Design review of a nanobody against YfgC

An arginine on a helix of YfgC, an exported zinc metalloprotease of Enterobacteriaceae, stands out at this site, meeting both backbone and side-chain atoms of the starting nanobody's CDR3. Nearby lie a leucine, a pair of alanines and a pair of aspartates. All structures and outcomes here are computed, and none has been confirmed by experiment.

Target: MLQLNLANAYLQGGQPQEAANILNRYTFNNKDDSNGWDLLAQAEAALNNRDQELAARAEGYALAGRLDQAISLLSSASSQVKLGSLQQARYDARIDQLRQLQERFKPYTKM

Starting binder: QWQLVESGGGLVQAGGSLRLSCTASGFLDDDSVTGWYRQTAGNEREWVAFISYAGRTKYADSVKGRFTISRDNAKNTVYLQMNSLKPEDTAVYYCAAAHFFLYHDSWGQGTPVTVSS

The predicted pose of the binder on its target:
């Protein structure tokens, strides 16, 4: 059985923590698979883990090249967690990385 | 998962300096952030500084201008240079690392720092 199919079965069966456990490993090993990020966001939403839900959705937007939207979602995730926490540092460092990527492709301003 | 080892702690007079090191047994990569925390007895761990793989830094207000975080990627090591030390800097200092895509944080065992008057 494919890992995504198993995770989806857990999610549909009302076992979102089991789904999230699978999907955290899956997305780590398959960073370019938007299906993994989408299912992870659904699992984290069911767990009421708002910051992790937003971060997973942000990765989906980043894969689609919608960097402004990804950054906006990660900024919201960062505001949901304790100031100075390692979780906040994780989100802020990803935002910086995406802003660096965005700046590399940004057209000339005011043109 | 990284295994983190701190070193460089010790006893120092107020106004003195120490340099802490944190060496990771796995690789630190461009999808990671590393930082320092400190803890006194009976209190929660307090954030001190963060550094991204790319070298962007952030500091707690209580240490700005006195502490500098840096990294040497060839040695897989993050440093905390602590200058102008004060007795209130006395704590156990912990190295921590997080990956953007793993929600399992890595922590070192801590290195004690004592600043005497």
């Amino acid at each position: 059985m494919l890992q995504l199919n198993l995770a989806n079965a857990y999610l549909q069966g009302g076992q979102p923590q089991e789904a999230a456990n699978i999907l955290n490993r899956y997305t780590f090993n398959n960073k370019d698979d938007s299906n993994g990020w989408d299912l992870l966001a659904q699992a984290e939403a069911a767990l009421n883990n708002r910051d992790q839900e937003l971060a997973a959705r942000a990765e989906g937007y980043a894969l689609a090249g919608r960097l402004d939207q990804a950054i906006s979602l990660l900024s919201s995730a960062s505001s949901q967690v304790k100031l100075g926490s390692l979780q906040q540092a994780r989100y802020d460092a990803r935002i910086d990385q995406l802003r660096q990527l965005q700046e590399r492709f940004k057209p000339y301003t005011k043109m | 998962q990284w295994q983190l080892v701190e070193s460089g702690g010790g006893l120092v007079q107020a106004g003195g300096s120490l340099r802490l090191s944190c060496t990771a047994s796995g690789f630190l990569d461009d999808d990671s952030v590393t930082g320092w925390y400190r803890q006194t007895a009976g209190n929660e761990r307090e954030w001190v500084a963060f550094i991204s793989y790319a070298g962007r830094t952030k500091y707690a207000d209580s240490v700005k201008g006195r502490f500098t975080i840096s990294r040497d990627n060839a040695k897989n090591t993050v440093y905390l240079q602590m200058n102008s030390l004060k007795p209130e800097d006395t704590a156990v200092y912990y190295c921590a690392a997080a990956h953007f895509f793993l929600y399992h944080d890595s922590w070192g065992q801590g290195t004690p720092v004592t600043v005497s008057s």

Numbering is sequential along each chain and follows no antibody scheme. Every change is made to the binder, starting from the best design so far, called the incumbent.

1. Ala98 to Tyr, His99 to Ala and Asp105 to Tyr come together. Ala98 and Asp105 touch target Leu86, His99 touches target Phe28, and target Arg90 bonds to both Asp105 and the His99 backbone. The changes may render the binder far less potent, and the starting design stays. No reliable pose emerges; crowding at 98 and loss of the Asp105 salt bridge are both plausible causes.

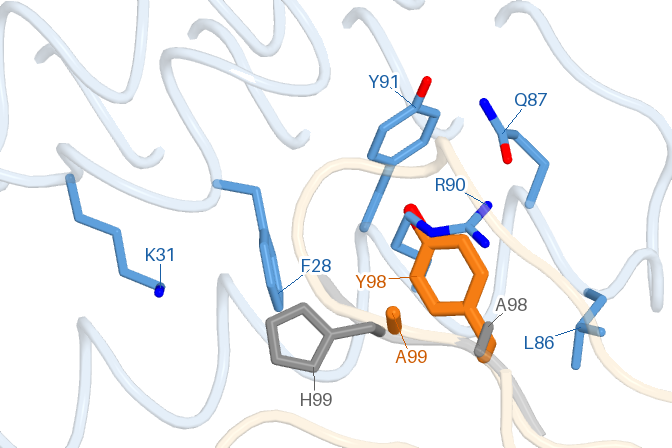
Ala98 to Tyr and His99 to Ala are overlaid on the earlier pose near target Phe28, Leu86 and Arg90, with old side chains gray, new ones orange and target residues blue. Each close-up shows one of several predicted models, with close polar atoms joined by dashes; some don't hold up in repeat predictions, and the text doesn't count them.

2. Ala98 to Leu accompanies Phe100 to Tyr. The alanine rests on target Leu86, and the ring lies along target Ala93, Arg94 and Gln97. The pair strongly disfavors predicted binding. Leu98 reaches target Leu86 and Arg90, while Tyr100 gains a backbone bond to Arg90 but leaves Ala93 and Gln97, suggesting that added bulk displaces the loop.

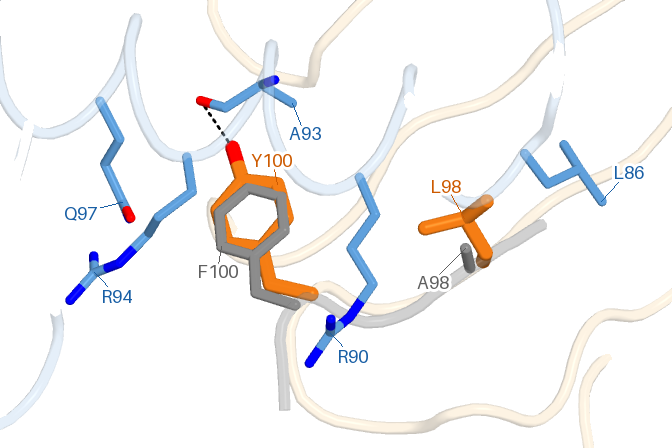
Phe100 to Tyr and Ala98 to Leu appear with target Leu86, Arg90, Ala93 and Arg94.

3. This mutant takes Ala98 to Trp, His99 to Glu and His104 to Tyr. The first two touch target Leu86 and Phe28 respectively, while His104 has no lasting partner. Interaction is expected to be heavily disfavored. The binder cannot be placed with confidence, perhaps because tryptophan overfills an alanine's space.

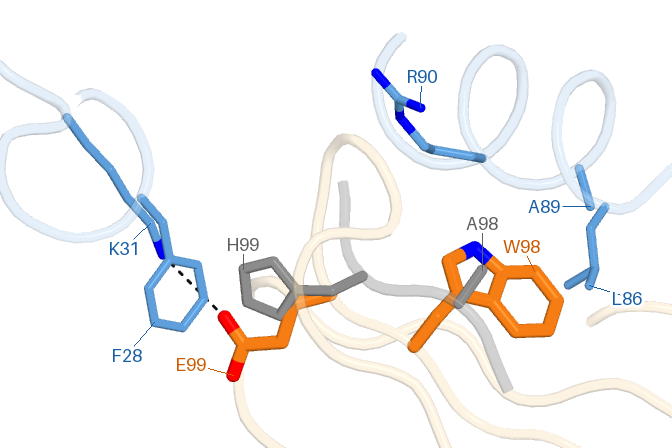
Ala98 to Trp and His99 to Glu appear with target Phe28, Leu86 and Arg90.

4. Lys58 to Asn and Phe100 to Asp replace a salt bridge partner of target Asp92 and the ring over target Ala93. The mutant probably binds far worse. Its pose is uncertain, and losing either the charge pair or the nonpolar packing could be responsible.

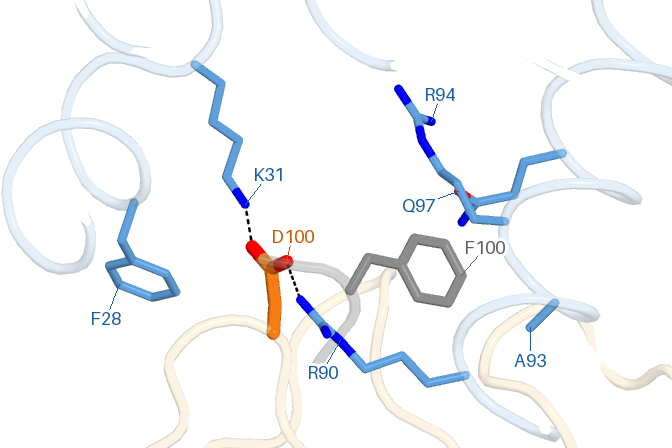
Phe100 to Asp appears with target Ala93, Arg94 and Gln97.

5. Phe50 to Glu, Phe100 to Asp and Tyr103 to Glu exchange rings for acids. Phe50 covers target Gly84, Ser85, Leu86 and Ala89, Phe100 lies over target Ala93, and Tyr103 meets target Gln52, Gln87 and Arg90. As modelled, the mutant engages much less strongly than the incumbent. No dependable pose results; burying charges against largely nonpolar surface is likely costly.

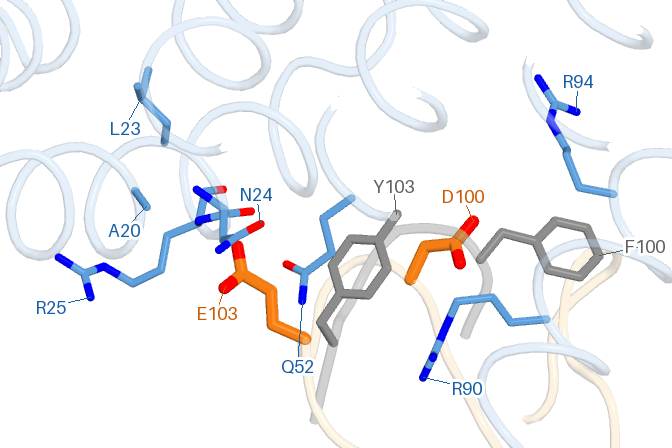
Tyr103 to Glu and Phe100 to Asp are overlaid on the earlier pose near target Asn24, Gln52, Arg90 and Arg94.

6. His99 to Asp and Leu102 to Ser alter residues that each touch target Phe28 and hydrogen-bond to target Arg90 through the backbone. The pair is predicted to benefit binding and is carried forward. Those contacts persist, and binder Ala98 now also touches Arg90. The loop may settle closer around the arginine, though neither change can be credited alone.

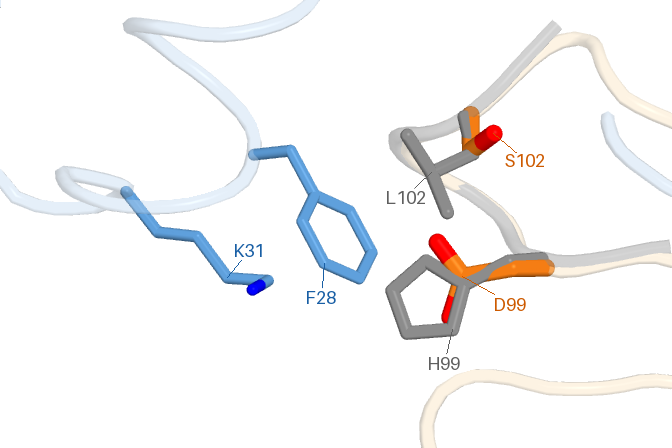
His99 to Asp and Leu102 to Ser appear with target Phe28 and Lys31.

7. Asp31 to Asn and Lys58 to Arg involve a hydrogen bond to target Gln97 and the salt bridge to target Asp92. They may leave the binder about equally potent, and the incumbent stays. Both interactions survive, as fits such conservative replacements.

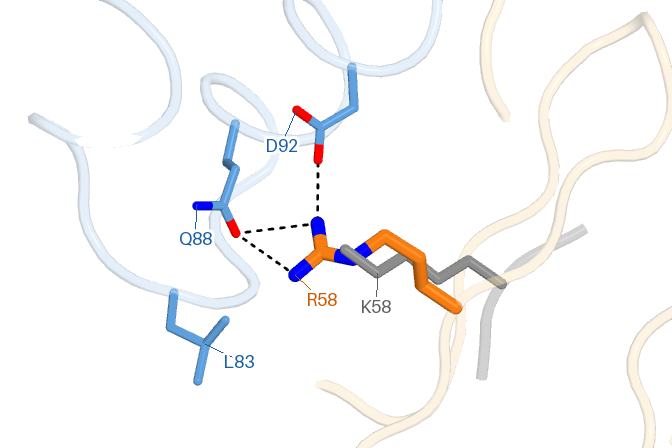
Lys58 to Arg appears with target Leu83, Gln88 and Asp92.

8. Ala96 to Met, Ala98 to Gln and Phe100 to Tyr enlarge residues lying against target Leu86, Arg90 and Ala93 respectively. Together they strongly disfavor computed binding. Met96 keeps Leu86, Gln98 only grazes the target, and Tyr100 shifts to hydrogen-bond with target Glu59. Although new bonds form elsewhere, binder Asp31 loses its bond to target Gln97, and binder Tyr37 its bond to Leu86. The extra volume seems to reseat the binder.

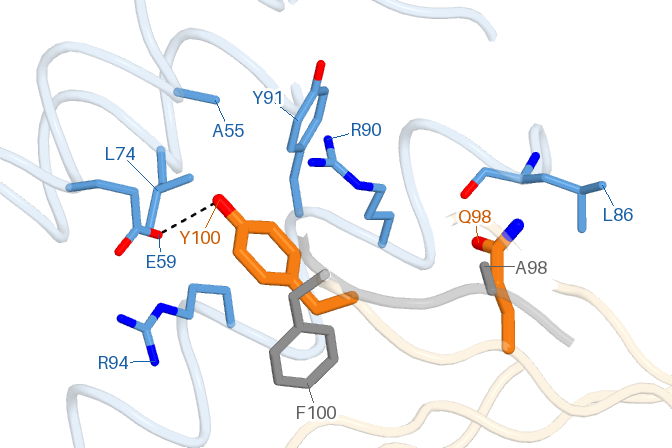
Phe100 to Tyr and Ala98 to Gln appear with target Glu59, Leu86, Arg90 and Arg94.

9. The changes are Asp30 to Glu, Arg56 to Ile and His104 to Glu. The Asp30 backbone bonds to target Gln97, Arg56 forms a salt bridge with target Asp96, and His104 brushes target Arg90. Interaction is expected to be favored, and this mutant becomes the incumbent. Ile56 still touches Asp96 without the salt bridge, and the other contacts hold, so they do not explain the gain.

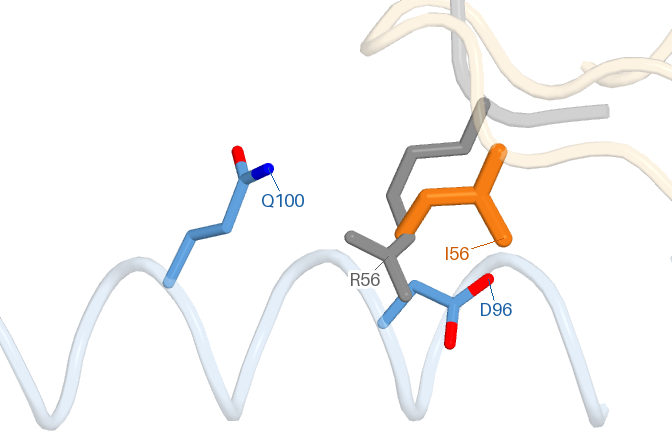
Arg56 to Ile appears with target Asp96 and Gln100.

10. Ser102 to Trp enlarges a residue beside target Phe28. The mutant probably binds about equally, so serine stays. Tryptophan keeps the backbone bond to target Arg90 and adds target Asn24 and Arg25, but binder Ala98 and Tyr103 lose contacts. The gains and losses may cancel.

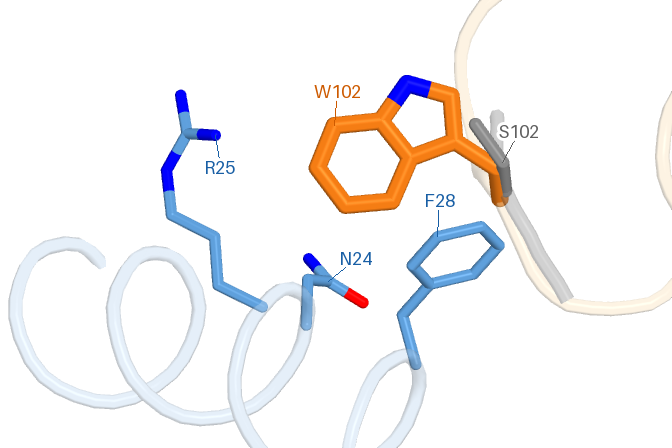
Ser102 to Trp appears with target Asn24, Arg25 and Phe28.

11. Ala98 to Asp replaces the methyl group lying against target Leu86 and Arg90. The mutant is modelled to engage far less strongly. It has no trustworthy pose, but the lone change shows that position 98 is sensitive. Despite the nearby arginine, the space is probably too tight and too nonpolar for a carboxylate.

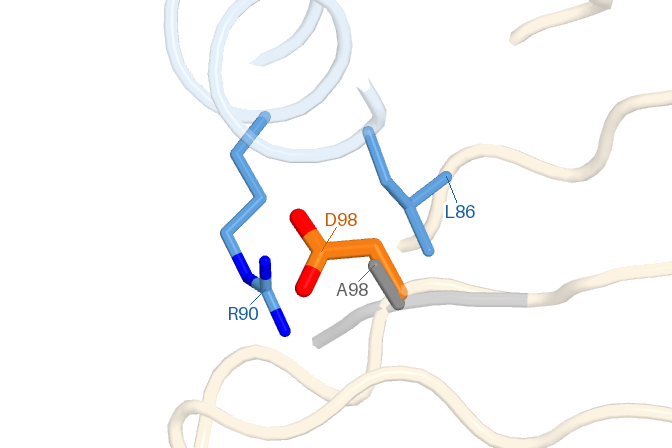
Ala98 to Asp is overlaid on the earlier pose beside target Leu86 and Arg90.

12. Phe100 to Val shortens the side chain spanning target Ala93, Arg94 and Gln97. The change is predicted to be beneficial and is kept. Valine touches only Ala93, binder Phe101 trades target Glu59 for Phe28, and binder Ala98 leaves target Leu86. A compact nonpolar group may fit this helix face better than a ring, even with less contact.

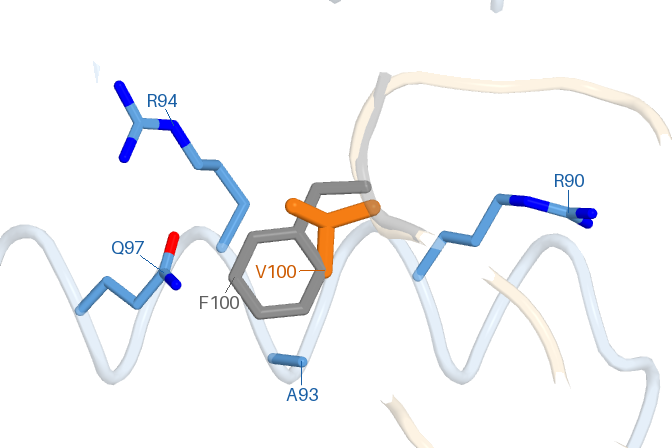
Phe100 to Val appears with target Arg90, Ala93, Arg94 and Gln97.

13. Asp31 to Pro, Ile56 to Val, Lys58 to Pro and Ser102 to Asp alter partners of target Gln97, Asp96, Asp92 and Phe28, in that order. They may render the binder far less potent. Val56 and Asp102 preserve their contacts, but neither proline holds the target, and binder Glu30 loses its bond to Gln97. Lost polar bonds and a constrained backbone are likely contributors.

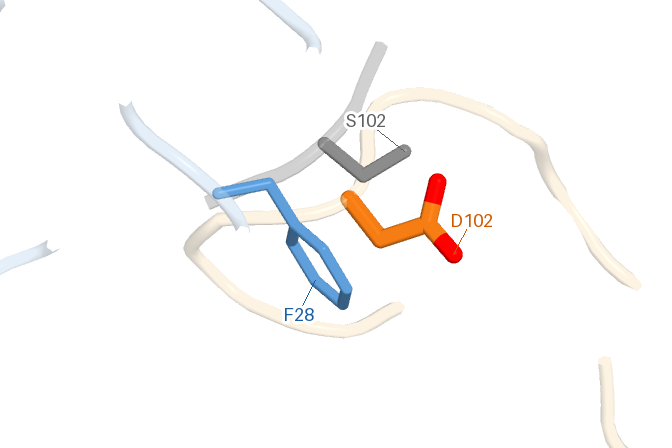
Ser102 to Asp appears with target Phe28.

14. Asp31 to Asn and Lys58 to Arg return, with Ser52 to Asn and Tyr103 to Thr. Asp31 and Lys58 bond to target Gln97 and Asp92, Ser52 has no regular contact, and Tyr103 touches target Asn24, Gln52 and Gln87. The set favors predicted binding and is carried forward. Asn31 and Arg58 keep the old bonds, Asn52 and Arg58 both reach target Asp96, and Thr103 retains only Asn24. Since the returning pair is neutral in mutant 7, the gain may come from the bonding around Asp96 or the smaller residue at 103.

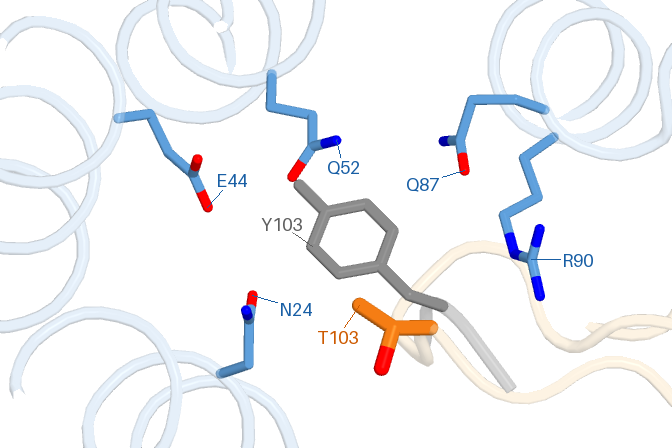
Tyr103 to Thr appears with target Asn24, Gln52 and Gln87.

15. This mutant takes Val33 to Tyr, Arg58 to Lys and Asp105 to Glu. Val33 covers target Ala89 and Ala93, Arg58 pairs with target Asp92 and Asp96, and Asp105 pairs with target Arg90. Interaction is expected to be disfavored. Tyr33 spreads further and bonds to the target Leu86 backbone, but Lys58 lacks the Asp96 bridge and Glu105 the Arg90 bridge. The added packing apparently fails to repay those losses.

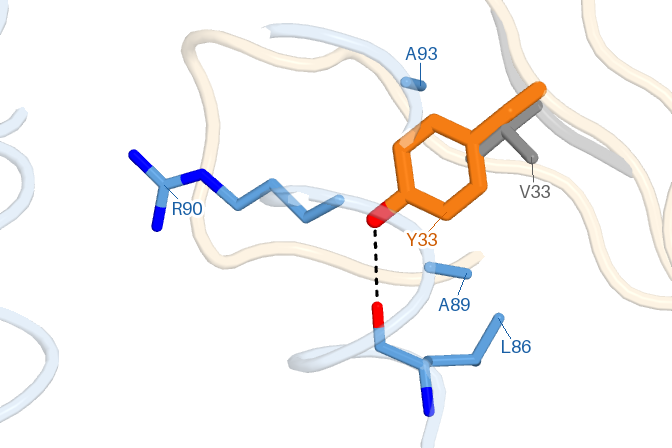
Val33 to Tyr appears with target Leu86, Ala89, Arg90 and Ala93.

16. Ala54 to Glu joins Arg58 to Gln and Val100 to Gly. Ala54 skims target Gln100, Arg58 bridges target Asp92 and Asp96, and Val100 rests on target Ala93. The mutant probably binds far worse. No pose is well defined; added negative charge may repel the aspartates, while glycine may loosen the loop.

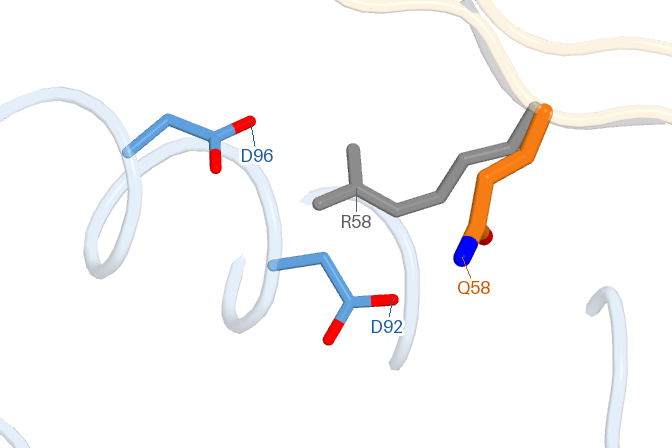
Arg58 to Gln is overlaid on the earlier pose beside target Asp92 and Asp96.

17. The changes are Ile56 to Leu, Asp99 to Trp and Glu104 to Tyr. Ile56 touches target Asp96, Asp99 touches target Phe28, and both binder acids bond to target Arg90 through their backbones. The set is predicted to be highly detrimental. These contacts all persist and so explain little, though binder Phe101 leaves Phe28. Replacing acids with bulky rings near Arg90 may be the cost.

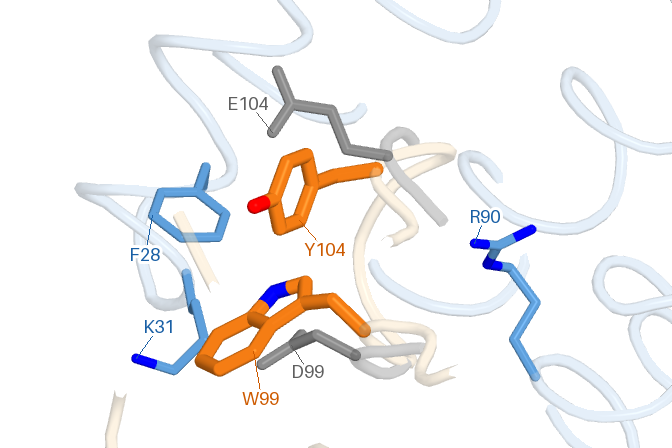
Asp99 to Trp and Glu104 to Tyr appear with target Phe28, Lys31 and Arg90.

The best design is mutant 14, which also carries the changes of mutants 6, 9 and 12. It is predicted to bind far better than the start, with a confidently modelled interface.

Final binder: QWQLVESGGGLVQAGGSLRLSCTASGFLDENSVTGWYRQTAGNEREWVAFINYAGITRYADSVKGRFTISRDNAKNTVYLQMNSLKPEDTAVYYCAAADVFSTEDSWGQGTPVTVSS

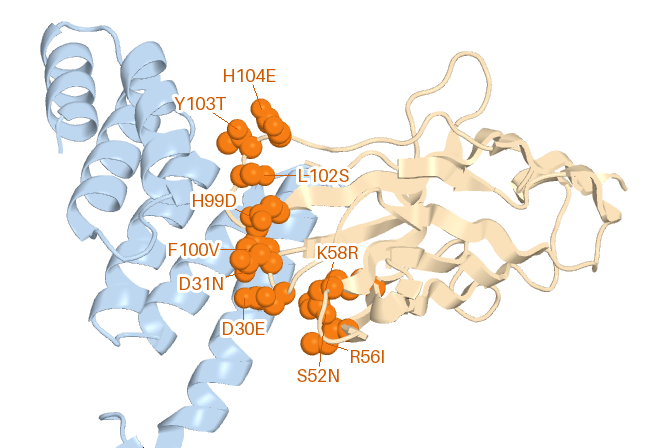
The whole final complex shows the target in pale blue and the binder in pale orange, with side chains that differ from the start as orange spheres.

The predictions favor a CDR3 that surrounds target Arg90 with backbone bonds from positions 99, 102 and 104 and a salt bridge from Asp105. Acids at 99 and 104 accompany gains, though neither is tested alone, and 102 accepts serine or tryptophan. Position 100 does best with compact, nonpolar valine against target Ala93, and 98 with alanine. Binder Phe101, against target Phe28, Lys31, Trp37 and Arg94, is never varied.

Elsewhere, the favored design encloses target Leu86 with binder Tyr37, Phe50, Ala96 and Trp107, and meets the acidic patch of target Asp92 and Asp96 with binder Arg58 and Asn52. The predictions argue most directly against aspartate at 98. Less certainly, because the changes come in groups, they argue against bulk at 98, against tyrosine, aspartate or glycine at 100, and against giving up the positive charge at 58 or the aspartate at 105.